# A nanobody against a Paraburkholderia RidA family protein

The binder covers a mostly helical surface of a RidA family protein from Paraburkholderia, where charged and nonpolar side chains lie together beside a stretch of strand. It is a 116-residue nanobody, and both chains are numbered sequentially, without an antibody numbering scheme. Nothing here rests on measured binding: every structure and outcome is a prediction.

Target sequence: MEQSMRYSALGSLTSPKTKQRDNNPTIRPKLRWLMMSGNAHLLSSKRISTSIEEQSENVWRSTIDALEKAGMTVHDIVKVTQYLKLEEHIPLYSAIRDKYLEGAMPASTLLVVPHLDPSSRLVDVEIIAAKDDLEFSTKQ

Starting binder sequence: QLQLVESGGGLVQAGGSLRLSCTASGSTIGMGWFRQGPGKEREFVAVIISRSGSTYYVDSVKGRFTISRDNAKNTLYLQMNSLKSEDTAVYYCAALVDTATGGLYWGKGTRVTVSS

Predicted starting complex, target first:
Amino acid sequence: MEQSMRYSALGSLTSPKTKQRDNNPTIRPKLRWLMMSGNAHLLSSKRISTSIEEQSENVWRSTIDALEKAGMTVHDIVKVTQYLKLEEHIPLYSAIRDKYLEGAMPASTLLVVPHLDPSSRLVDVEIIAAKDDLEFSTKQ
Amino acid sequence: QLQLVESGGGLVQAGGSLRLSCTASGSTIGMGWFRQGPGKEREFVAVIISRSGSTYYVDSVKGRFTISRDNAKNTLYLQMNSLKSEDTAVYYCAALVDTATGGLYWGKGTRVTVSS
């Protein structure tokens, strides 16, 4: 899958039917997937925020917005991949991320990278989220 | 599990100074300070990266606060000068143990009260 500025935050996939074992009537699983690249540069056309605090808040607010539009929450995130330009920004970024995750514990990868595009970007976040169909979540 | 123990909090008049300490029970790759004022969310104050010595400060404390570390003792310091009433908070030590997740460990906090 290409990483580009044209990627939408609203990608959705349906998983094929999972395994079946018996002659039981089966509930067909419907997994919805969301894959998005970050949108960390929600900055005015005249100014780009130089603040890691502001950029971290913006990228996570954008992530929350995309999840909500897909009918998901942060608890549906299964993987977070995070790119930071400066190692010293990790603790501040991480505290902001953890605030937005509200106790969710996705698989997490964080890399310090020499360049982000555009050059004013200090942080970028990609997520993969998945949610079962409501028919699957019927219980007791 | 990494343990972090803060000390050095107290009551001080505006314009005064305090030095906070935080001792870590094991290796870290970075340590820092956050603070939580009354009725506020926890906010970033300063960080130092153990290997590079790189630091980063929130703008409101630049020039007044100095973060430092004694690597031999696994001890982090925050020298706070020219204290203001807005610096009143519980100060939490935080540590980064590995970059792969970016997860933080937290101390229990030490209270700083700046009277006007």

Each variant is made from, and compared with, the working design, meaning the best so far.

## L96->V

With L96->V, is the binder predicted to become less sticky toward the target?

Yes, less sticky. Binder L96 rests against target I90, whereas the valine variant cannot be placed reliably. Valine is also nonpolar, but may be too short to reach that helix residue. L96 stays.

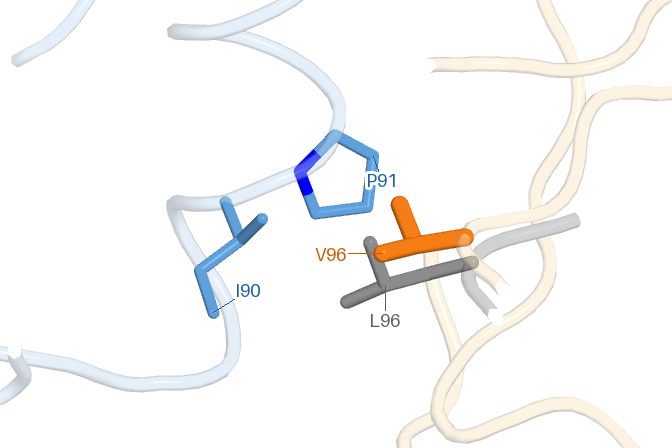
L96->V beside target I90 and P91, with the old side chain gray, the new one orange and target residues blue. Only one of the repeated predictions is pictured each time, with dashes for its possible hydrogen bonds; the text goes by what most predictions agree on, which may be fewer bonds.

## T99->Y

How does T99->Y affect the computed thermodynamic favourability of binding?

It goes up. Threonine only grazes target I90 and L110, while tyrosine lies against target E87 and I90 and hydrogen bonds to E87. A broad ring with a polar tip plausibly suits this mixed patch. Y99 enters the working design.

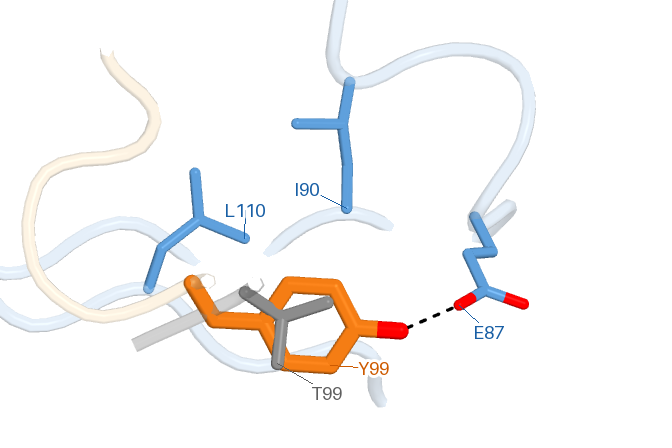
T99->Y with target E87, I90 and L110.

## S52->K

Is predicted binding lower or higher after S52->K?

Neither; it is essentially the same. Serine hardly reaches target E87, and lysine forms a salt bridge with it. The cost of stripping water from the charges may cancel their attraction. S52 is retained.

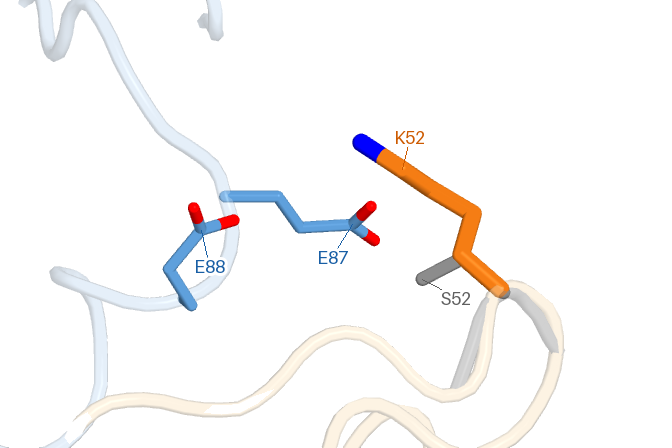
S52->K near target E87 and E88.

## I49->Y

Does I49->Y strengthen binding in the model?

No, modelled binding gets far weaker. Isoleucine sits against target E87 and E88, but with tyrosine no dependable arrangement of the complex emerges. The rigid ring may be too bulky for this space, and the mutation is dropped.

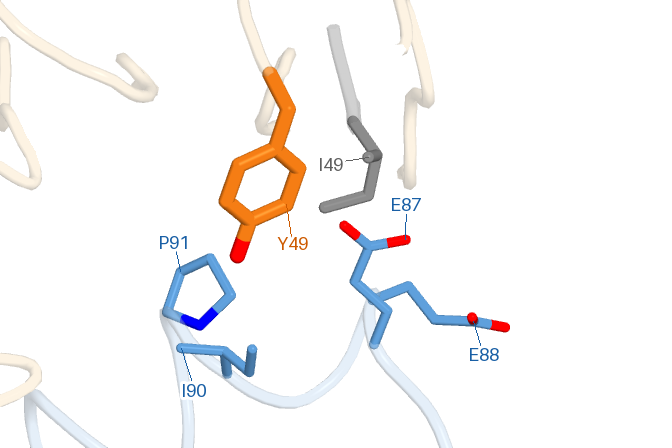
I49->Y among target E87, E88, I90 and P91.

## Y56->T

Is Y56->T expected to reinforce the interaction?

No, it is predicted to undermine it. Tyrosine spans target I52, E88 and H89, while threonine keeps only E88. Losing the ring's coverage probably accounts for the decline. The working design keeps Y56.

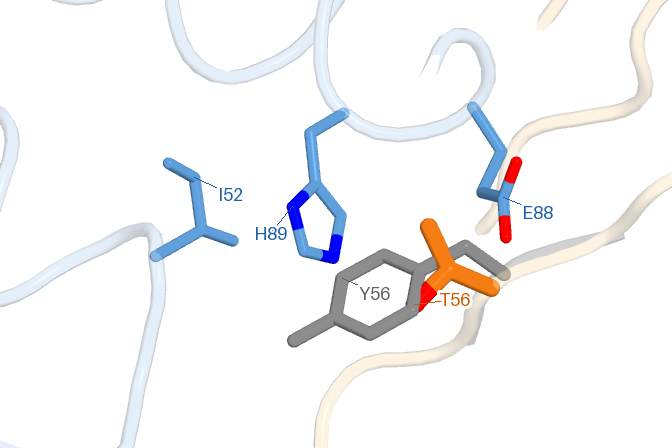
Y56->T with target I52, E88 and H89.

## I49->M

Could I49->M weaken the predicted interaction?

Unlikely; it is expected to strengthen it. Methionine meets target E87 and E88, as isoleucine does. Elsewhere, binder S52 gains a hydrogen bond to E87, and binder Y99 stops packing against that residue but keeps its hydrogen bond. A flexible, unbranched chain may let this patch settle more comfortably. M49 is carried forward.

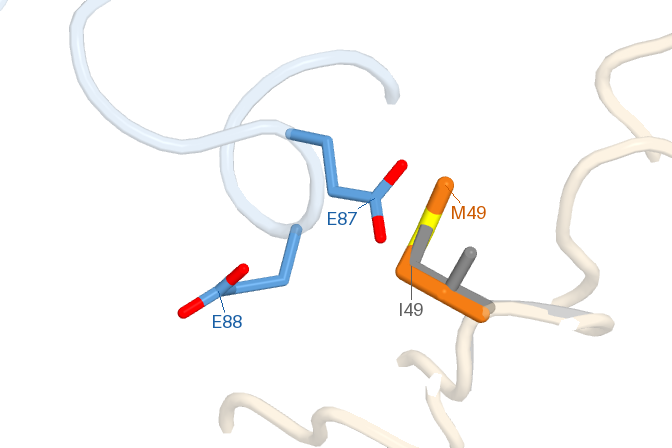
I49->M beside target E87 and E88.

## G103->R

With G103->R, does the modelled binder become less sticky?

No, it is predicted to be about equally sticky. Glycine and arginine both merely brush target R97, so the long, charged side chain adds no substantial contact. G103 remains.

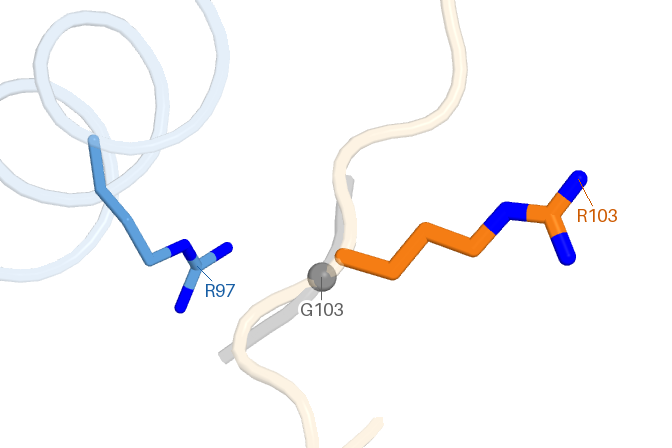
G103->R near target R97.

## G102->A

What does G102->A do to the predicted favourability of binding?

It is essentially unaffected. Both residues hydrogen bond to target S94 and R97 through the backbone, which apparently tolerates the added methyl group. Binder A100 gains a backbone hydrogen bond to target S108, while binder Y56 loses a hydrogen bond to target E53. G102 stays.

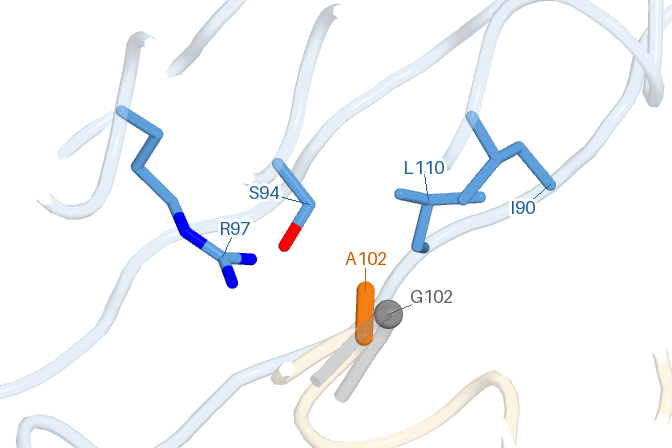
G102->A with target I90, S94, R97 and L110.

## Y99->T

Is computed binding lower or higher after Y99->T?

Neither; it is about the same. Tyrosine's hydrogen bond to target E87 and packing against target I90 give way to glancing contact with I90 and L110. Its earlier advantage thus seems to depend on its surroundings, perhaps because the ring no longer leans on E87 in this M49 design. With nothing gained, Y99 is kept.

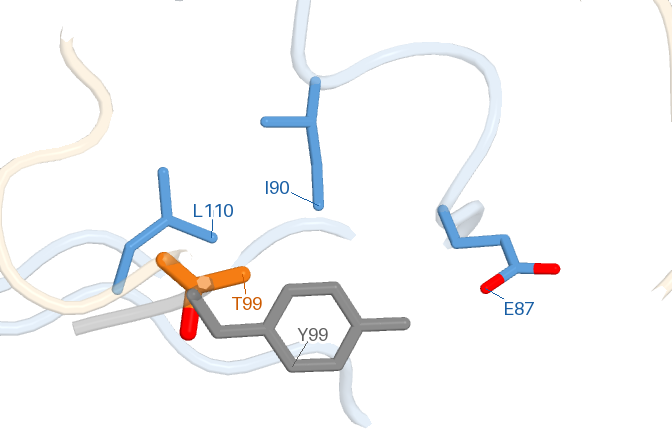
Y99->T beside target E87, I90 and L110.

## L104->E

Does L104->E strengthen predicted binding?

No, predicted binding becomes much weaker. Leucine covers target P91, S94 and A95, and the glutamate variant has no trustworthy placement. Burying a charge against this largely nonpolar helix face is probably costly. L104 is retained.

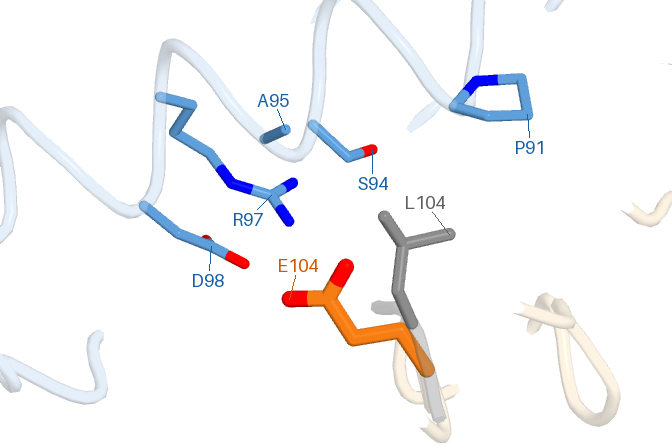
L104->E laid onto the earlier design's pose, with target P91, S94, A95, R97 and D98.

## G103->S

Is G103->S likely to reinforce the modelled interaction?

No, it likely leaves it as is. Serine, like glycine, only skims target R97. Together with the arginine variant, this suggests that the side chain here matters little. The working design keeps G103.

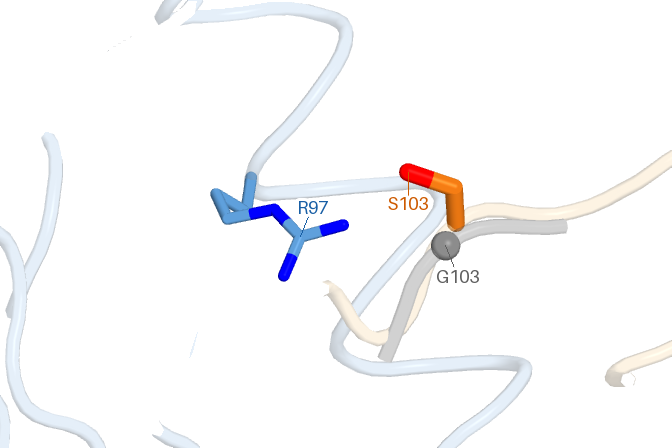
G103->S near target R97.

## T55->Y

Could T55->Y weaken the computed interaction?

Unlikely; it is predicted to stay similar. Either residue makes only marginal contact with target E88, so the larger ring appears to find nothing more to cover. T55 remains.

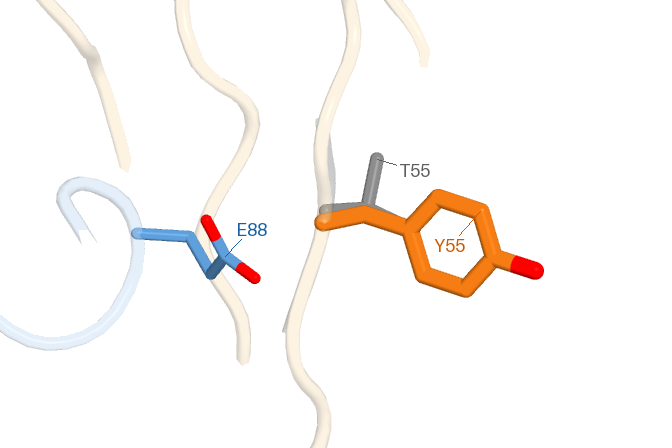
T55->Y beside target E88.

## Y99->V

With Y99->V, is the binder expected to be less sticky?

No, about equally sticky. Valine gives up tyrosine's hydrogen bond to target E87 and close contact with target I90, just grazing I90 and L110. As with threonine, the ring seems dispensable once binder M49 is present. Y99 stays in place.

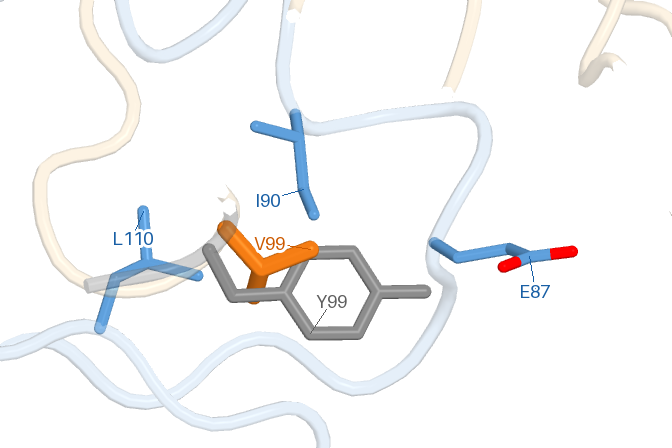
Y99->V with target E87, I90 and L110.

## I29->Y

How does I29->Y change the modelled favourability of binding?

It goes up. Neither residue touches the target consistently, and binder Y56 loses its hydrogen bond to target E53, so the contacts do not explain the gain. An indirect effect on the binder's loop shape is possible. Y29 joins the working design.

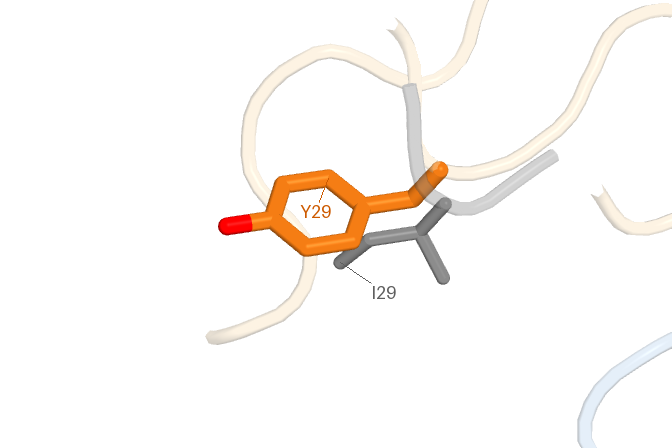
I29->Y, with no target residue close enough to draw.

## V47->R

Is predicted binding lower or higher after V47->R?

Far lower. Valine nestles against target E88 and P91, while arginine keeps only E88 and forms no salt bridge with it. Binder S52 loses its hydrogen bond to target E87, and binder S54 and Y56 lose their packing against target E88 and I52, respectively.

In exchange, binder M49 reaches target P91 and binder T101 gains a backbone hydrogen bond to target S108. Such scattered changes suggest that the long, charged side chain shifts the whole interface. V47 is kept.

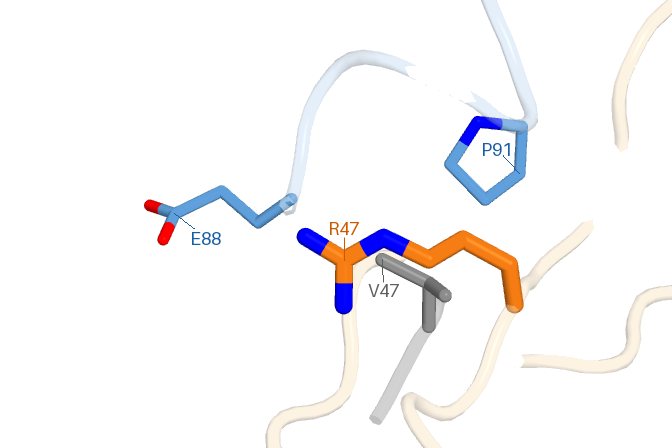
V47->R with target E88 and P91.

## The final design

The best design overall combines I29->Y, I49->M and T99->Y. It is predicted to bind far better than the start, and its interface is modelled with confidence.

Final binder sequence: QLQLVESGGGLVQAGGSLRLSCTASGSTYGMGWFRQGPGKEREFVAVIMSRSGSTYYVDSVKGRFTISRDNAKNTLYLQMNSLKSEDTAVYYCAALVDYATGGLYWGKGTRVTVSS

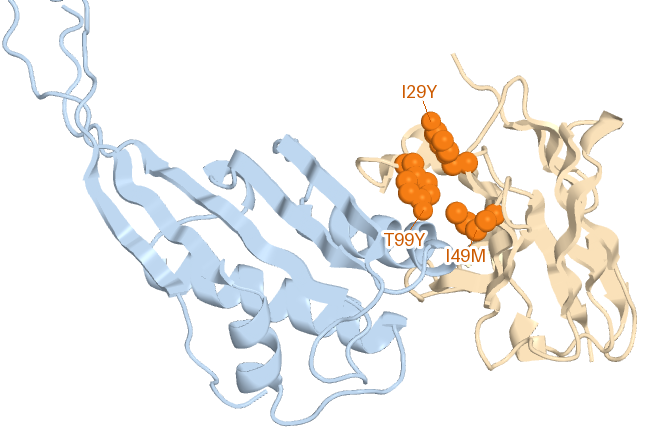
The final complex, with the target pale blue, the binder pale orange and side chains that differ from the start as orange spheres.

## What does this target want from a binder?

The predictions favor nonpolar cover for the target's helix from I90 to A95. Binder V47 meets P91, L96 meets I90, and L104 spans P91, S94 and A95. The binder's aromatic F34, F44 and W106, which are not varied, cover target L92 and A95 between them.

Around target E87 and E88, they favor fit over added positive charge: flexible methionine at binder position 49, a broad tyrosine at 56, and a small serine that suffices at 52. Binder residues 100 to 102 supply backbone hydrogen bonds to target L110, R97 and S94, and binder E41, also unvaried, pairs with target K99. Binder Y29 is favored for unclear reasons, while Y99 helps alongside I49 but appears optional with M49.

The mutations to avoid are a charged arginine at binder position 47 or glutamate at 104, a bulky tyrosine at 49, and the shorter threonine at 56 or valine at 96. Those tried at 52, 55, 102 and 103 are tolerated but bring no predicted gain.